Picture the patch of target that our binder covers: a surface built from helices, with the rings of W77, Y96, F99 and Y109 standing among small residues such as A98, A105, A108 and G112. M102 adds a flexible greasy spot, and charge sits around it all in R69, R80, K95, K106 and R113. The target is Csm2, a CRISPR system protein from Betaproteobacteria, and the binder is a small helical protein. Everything said here about structure and binding is what a prediction model leads us to expect, not something measured, and real binding may differ.

The target sequence: MAQAPFQQGRQREESPDKIVSETIKENVKKLKFGEEIIPADLFDSVAKSVADELNKAKDKFNKPTQIRRFYDELVGWQQRIKGDNDDERKAEFEKYNAFIRMMNAKVAYAKGRELVDANFEYWFTAANKATTSAKALDHFRLHFEAVLGFLKGMRN

The binder we start from, our first parent sequence: FIEEAIEILRELFEEIENPALRSALEFAIEVLEDMKSGENADEAKEILKAFLKALAEHLEKHAGDEEFSENEAIRDAIEEILERLESQ

This is the structural model for those sequences.
Amino acid sequence: MAQAPFQQGRQREESPDKIVSETIKENVKKLKFGEEIIPADLFDSVAKSVADELNKAKDKFNKPTQIRRFYDELVGWQQRIKGDNDDERKAEFEKYNAFIRMMNAKVAYAKGRELVDANFEYWFTAANKATTSAKALDHFRLHFEAVLGFLKGMRN
Amino acid sequence: FIEEAIEILRELFEEIENPALRSALEFAIEVLEDMKSGENADEAKEILKAFLKALAEHLEKHAGDEEFSENEAIRDAIEEILERLESQ
Repeated sequence: MAQAPFQQGRQREESPDKIVSETIKENVKKLKFGEEIIPADLFDSVAKSVADELNKAKDKFNKPTQIRRFYDELVGWQQRIKGDNDDERKAEFEKYNAFIRMMNAKVAYAKGRELVDANFEYWFTAANKATTSAKALDHFRLHFEAVLGFLKGMRN
Repeated sequence: FIEEAIEILRELFEEIENPALRSALEFAIEVLEDMKSGENADEAKEILKAFLKALAEHLEKHAGDEEFSENEAIRDAIEEILERLESQ
């Protein structure tokens, strides 16, 4: 006799603010920061696709002014990393890498305060994880700048 | 306990000139102050513990770095706060 599956776990625990879209999950797979040649799509179509998903949240979430605060902090860390090339900047990157990583906690906290949604947290955390060098940080900053630019255009 | 932790971190914040360390302390103070109001305190506590552990590990790794020359006092304070948070 085939045993029917038990119906345990059919409780619904859906919250739209806490659901990561499949589009965001696919977009983060494209975040290949740090290579000498990276796809221009990261600063155009991929960035726009991320912004589209962030814009789907209710207006209280992912406000461009709130997201700009995270962008400005990232730029601040990037600007502290001195050097004329990636090798010279490697040691400088290691001085500040922990503080860049710790931004994930700040994002998680903002999500708990309903300032950003699960898509923003998932995307930011994936992009931060992909930022493993000063060059990757440069790419992340430019990608983030494009995302913010598209989002601001959508919410105006 | 939360009020004592805030006072310790505020005193350190006033003594520290390094902008990265000041930024980290400022966030920790903000979370502790929010925890006093009680809502979502367990989630905030876990976020703060993870944040402070990351900061302590950074400070230990860079203990000899002059840019972070204030590391020992900060690390000692953070470890004390972590111990109290984990015993709560």

Claim: a variant with four mutations, L to I at position 21, F to Y at position 27, A to I at position 28 and N to S at position 71, binds the target about as well as the parent sequence. True or false? In the parent, L21 and F27 sit on the binder's second helix, L21 against the target's F99 and F27 against K106 and Y109. A28, on the same helix, and N71, on the fourth, have no steady target contact.

Prediction: false; the variant binds much worse, and the parent stays. Y27 keeps its neighbors and its side chain adds a hydrogen bond to the backbone of the target's A105, while I21 now only grazes F99. That weakened contact may contribute, but four mutations arrive together and none can be blamed alone.

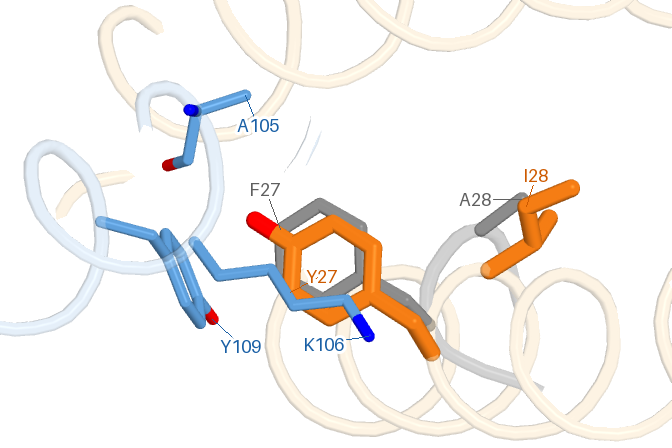
Binder mutations F27Y and A28I near target residues A105, K106 and Y109, with the old side chains gray, the new ones orange and the target's residues blue. The close-ups each come from a single predicted structure, whose polar contacts are dashed; a bond that most other predictions lack is treated as absent in the text.

What is the binding outcome of a single mutation, I to L at position 47? This residue is on the binder's third helix, where I47 nestles against the target's A105, A108 and Y109.

Prediction: a reduction, so I47 is kept. L47 still meets A108 and Y109 but loses A105. The two side chains are equal in size and equally greasy, so the likely difference is shape: the branched isoleucine seems to suit this spot better.

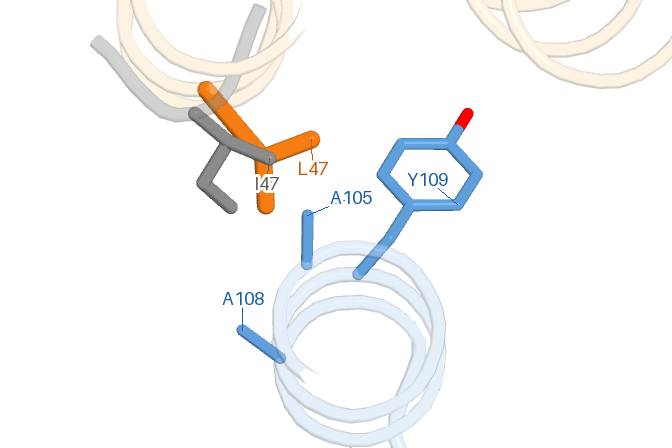
Binder mutation I47L beside target residues A105, A108 and Y109.

Would four mutations at once, F to V at position 27, I to L at position 47, F to M at position 51 and L to D at position 55, strengthen how the binder grips the target? F27 rests on K106 and Y109, and I47 on A105, A108 and Y109. Further along the third helix, F51 covers M102 and A105, and L55 touches F99 and M102.

Prediction: no, it weakens the grip severely, and the parent is unchanged. The model does not settle on a docked arrangement, so there are no new contacts to read. One plausible factor is D55, which would set a negative charge against greasy F99 and M102, though the mutations can't be separated.

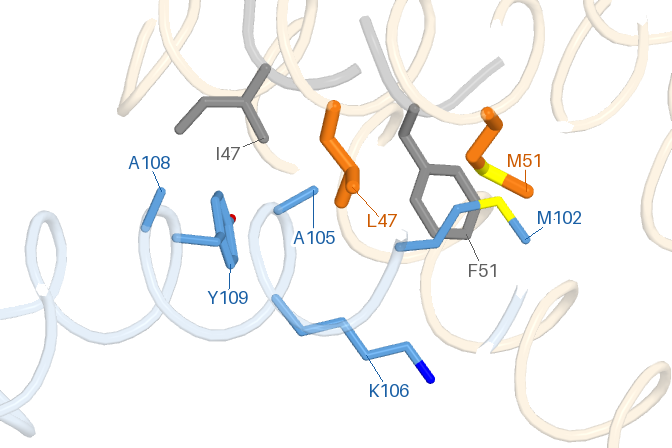
Binder mutations I47L and F51M, with the variant laid onto the earlier design's pose, near target residues M102, A105, K106, A108 and Y109.

Assume L to W at position 21, E to R at position 43, L to I at position 55 and E to W at position 67 were introduced. Is binding to the target predicted to drop? L21 touches F99, E43 on the third helix grazes G112, and L55 touches F99 and M102. E67, in the loop after that helix, forms a salt bridge with the target's K95 and a hydrogen bond to Y96.

Prediction: yes, it drops, and the parent carries on. W21 still meets F99, R43 only brushes A108 and G112, I55 keeps M102 but loses F99, and F27 gains A105. W67 lies against K95 and Y96 without the salt bridge or the hydrogen bond. Losing a negative charge opposite a lysine is a reasonable suspect, not a proven one.

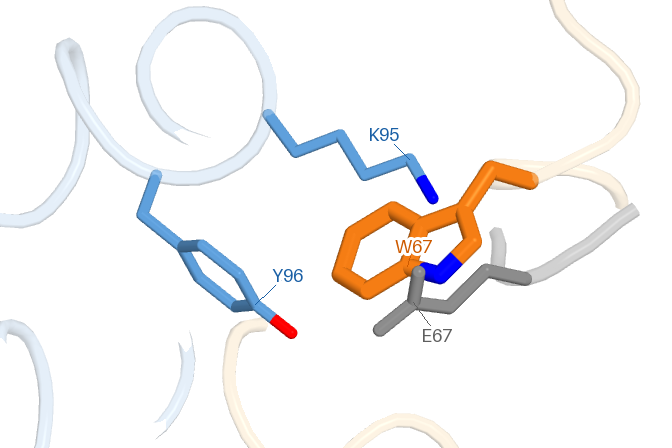
Binder mutation E67W beside target residues K95 and Y96.

I'm tempted to drop the next variant from the panel: F to Q at position 27, D to W at position 34, I to M at position 47 and L to V at position 55. Would that mean missing a better binder? The only newcomer is D34, on the second helix, which packs against the target's Y109 and hydrogen-bonds to it. F27, I47 and L55 have the contacts we have already met.

Prediction: no, drop it; binding declines sharply, and the parent remains. Again the model offers no trustworthy docked arrangement. Q27 puts a polar side chain where a ring had faced Y109, which may hurt, but the group hides each mutation's share.

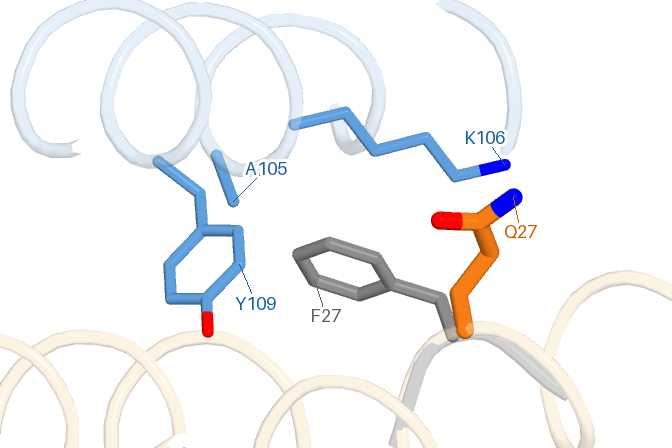
Binder mutation F27Q, with the variant laid onto the earlier design's pose, near target residues A105, K106 and Y109.

Relative to the parent sequence, is the variant with A to T at position 54 a tighter or a looser binder? A54 lies on the third helix, against the target's M102.

Prediction: neither; affinity roughly matches, and the parent is retained. T54 still meets M102, and elsewhere the binder's K61 gains a salt bridge with the target's E94. Threonine is only a little larger than alanine, so the spot apparently tolerates it.

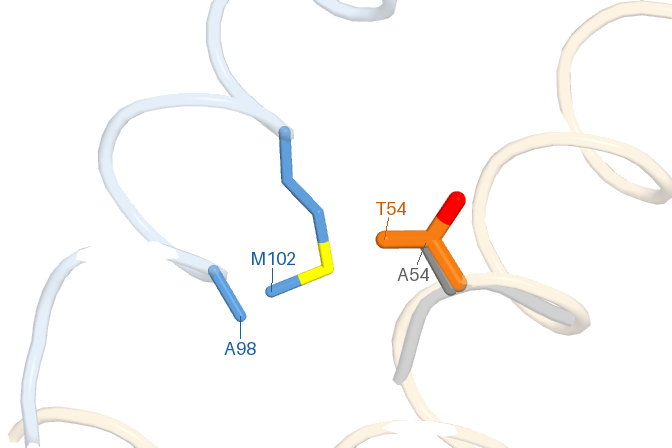
Binder mutation A54T near target residues A98 and M102.

Claim: changing I to F at position 47 leaves binding about equal. True or false? Recall that I47 touches A105, A108 and Y109.

Prediction: false; the variant binds far worse, and I47 stays. F47 reaches A105 and Y109 but loses A108. A bulky ring probably fits poorly beside these small alanines.

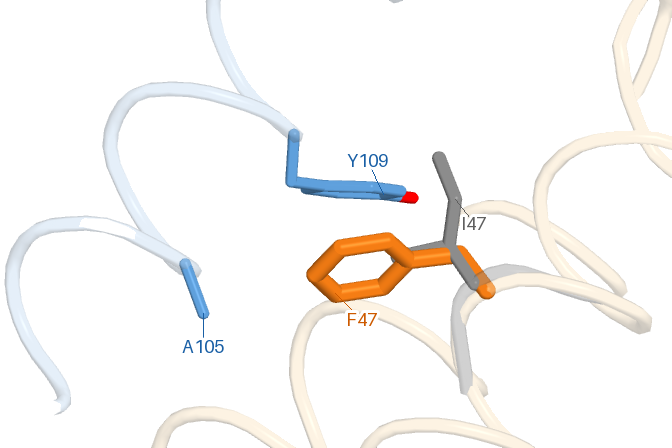
Binder mutation I47F, with the old binder laid onto the new pose, near target residues A105 and Y109.

What does D to F at position 34, made alone, do to binding? D34 packs against Y109 and hydrogen-bonds to it.

Prediction: an improvement, and F34 joins the parent sequence. The hydrogen bond goes, but F34 packs against both Y109 and R113, and the binder's neighboring E30 now touches Y109 too. The broader aromatic surface likely more than repays the lost polar contact.

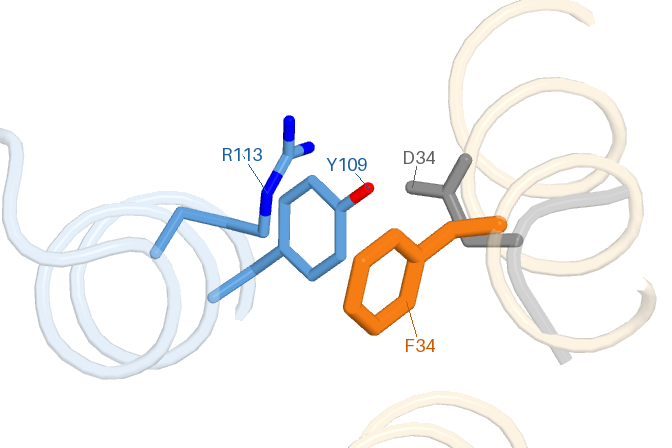
Binder mutation D34F beside target residues Y109 and R113.

With F34 in place, would I to F at position 47 strengthen the grip? I47 still sits against A105, A108 and Y109.

Prediction: no, it weakens the grip greatly, and the parent keeps I47. This time no reliable docking emerges, so contacts can't explain the fall. The result agrees with the earlier test, and the ring's bulk remains the likely problem.

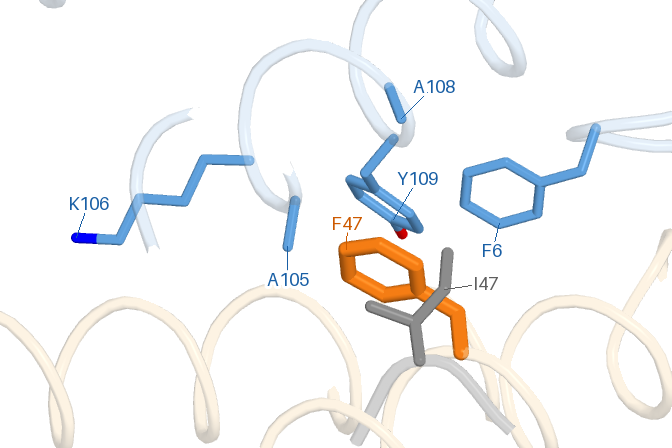
Binder mutation I47F in the F34 background, near target residues A105, A108 and Y109.

Assume A to Q at position 24 were introduced. Is binding predicted to drop? A24, on the second helix, just brushes the target's F99.

Prediction: no, it stays level, and the parent keeps A24. Q24 packs against F99 and hydrogen-bonds to K106, while the binder's F51 also reaches K106. These extra contacts look helpful, yet they don't translate into a predicted gain, and nothing in them says why.

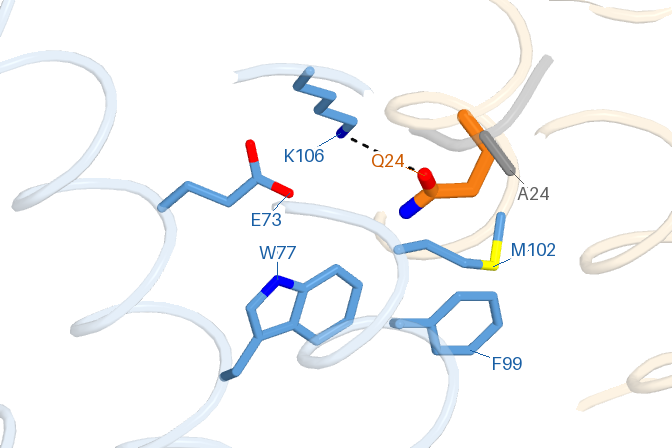
Binder mutation A24Q near target residues E73, W77, F99, M102 and K106.

Suppose I leave out the variant with A to I at position 20, F to M at position 27, F to M at position 51 and E to M at position 67. Do we lose a better binder? A20, on the second helix, touches W77, Y96 and F99. F27 now meets A105 as well as K106 and Y109, F51 covers M102 and A105, and E67 holds K95 and Y96.

Prediction: no, leave it out; binding falls steeply, and the parent stands. The docked position is too uncertain to interpret. M67 cannot keep the salt bridge to K95, one likely cost among four inseparable changes.

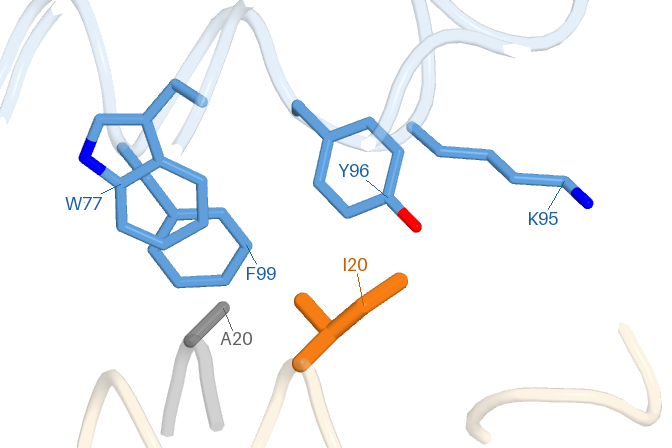
Binder mutation A20I near target residues W77, K95, Y96 and F99.

Is the variant with F to D at position 51 a tighter or a looser binder than the parent? F51 lies on the third helix against M102 and A105.

Prediction: much looser, so F51 stays. D51 hardly reaches either residue, although the binder's A24 picks up a contact with F99. A small charged side chain is probably a poor replacement for a ring on this greasy patch.

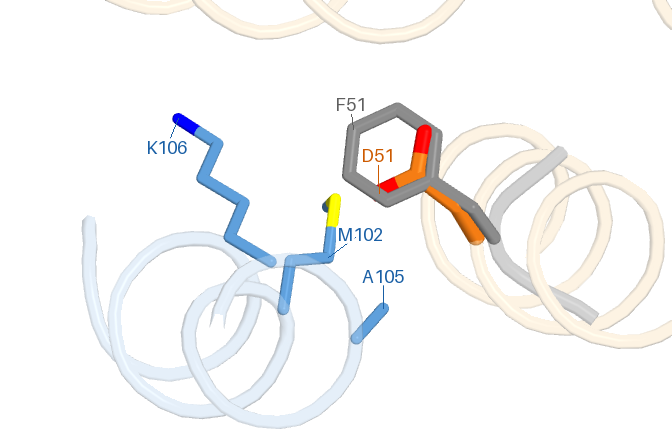
Binder mutation F51D near target residues M102, A105 and K106.

Claim: A to Q at position 24, E to F at position 43, H to L at position 62 and E to G at position 72, taken together, leave binding unchanged. True or false? A24 brushes F99, E43 grazes G112, and H62, late in the third helix, barely meets the target's E94. E72, on the fourth helix, has no steady contact.

Prediction: false; the variant binds better, and all four mutations enter the parent sequence. Q24 packs against F99 and hydrogen-bonds to K106, F43 covers Y109, G112 and R113, and L62 meets F99. G72 still touches nothing steadily. New salt bridges link the binder's E30 to R69 and D65 to K95, and F51 reaches K106, while A20 and L21 let go of F99. Added greasy surface from F43 and L62 may help, but the credit belongs to the group.

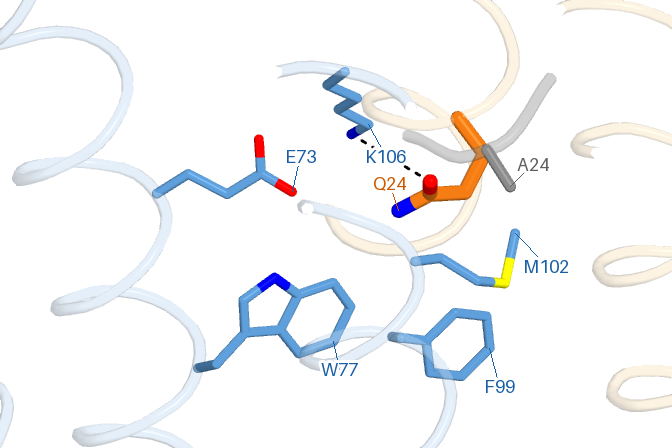
Binder mutation A24Q, from the four-mutation variant, near target residues E73, W77, F99, M102 and K106.

On this updated parent, what is the outcome of H to V at position 58? H58 is on the third helix, against the target's A98.

Prediction: an improvement, and V58 is carried forward. V58 touches A98 and also F99. A compact, nonpolar side chain likely suits these two neighbors better than the more polar histidine.

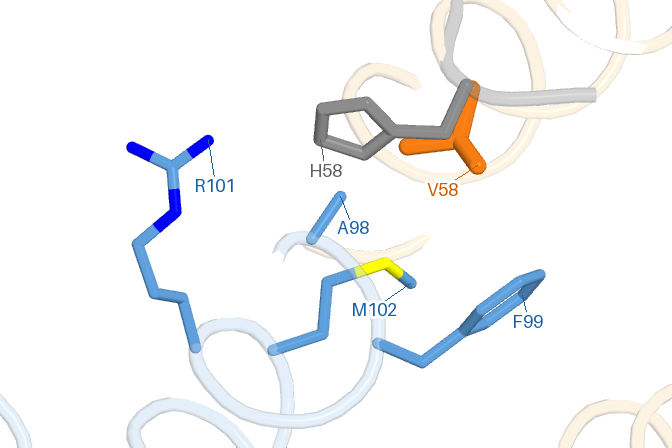
Binder mutation H58V near target residues A98, F99, R101 and M102.

Would Q to M at position 24, A to R at position 54, L to N at position 59 and E to D at position 67 tighten the hold further? Q24 has F99 and K106, A54 has M102, and L59 on the third helix grazes F99. E67 now bridges both R80 and K95 and hydrogen-bonds to Y96.

Prediction: no, the hold loosens badly, and the parent is kept. M24 meets F99 and M102 but gives up the hydrogen bond to K106. R54 still touches M102, N59 touches nothing steadily, and D67 keeps K95 and Y96 but loses R80. L21 regains F99, while F43 loses R113, A44 loses Y109 and I47 loses A105. The shorter acid at 67 may be part of the cost, though the group can't be untangled.

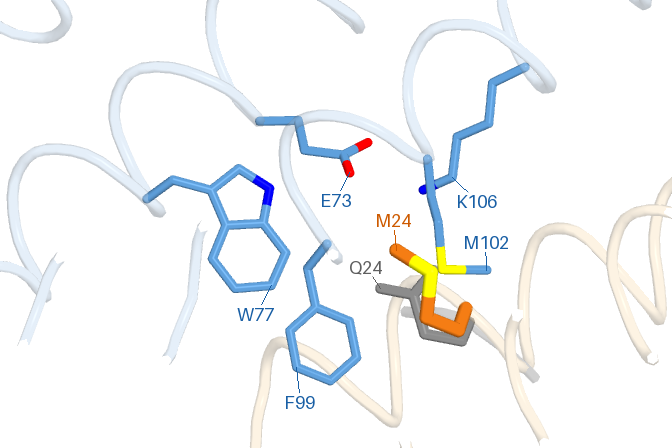
Binder mutation Q24M near target residues E73, W77, F99, M102 and K106.

So the best design overall is the parent we now hold, carrying Q24, F34, F43, V58, L62 and G72. It is predicted to bind far better than the starting binder.

The final binder: FIEEAIEILRELFEEIENPALRSQLEFAIEVLEFMKSGENADFAKEILKAFLKALAEVLEKLAGDEEFSENGAIRDAIEEILERLESQ

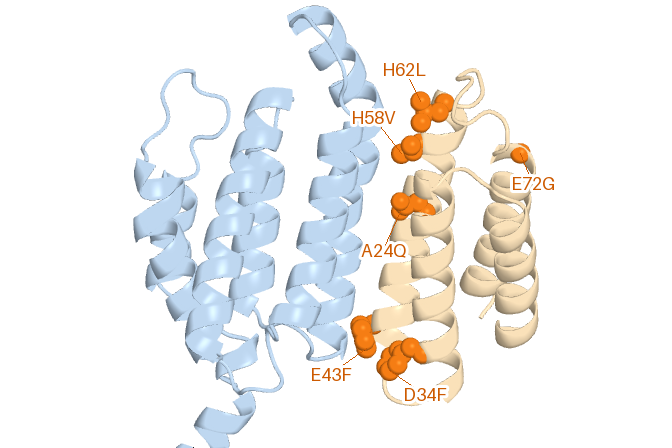
The whole final complex, with the target pale blue, the binder pale orange, and the side chains that differ from the start shown as orange spheres.

What, then, does this target want from a binder? The predictions favor a greasy core on the second and third helices, shaped to fit. Position 47 is the most exacting: isoleucine beats leucine, and phenylalanine fails twice. Position 51 wants its ring rather than an acid, and position 34 gains from a ring over Y109 and R113. Position 58 prefers compact valine to histidine. Keeping F27 and L55 looks prudent, but their replacements were only tried in groups that lost. Position 54 accepts threonine, while arginine there appeared only in a losing group.

Around that core, the predictions favor an acid at 67 facing K95 and R80; every variant that changed E67 fell, always alongside other mutations. Glutamine at 24 is neutral alone, and the benefit of F43 and L62 is known only as part of a group. Above all, avoid placing a charge against M102 and A105, or crowding the alanines beneath I47.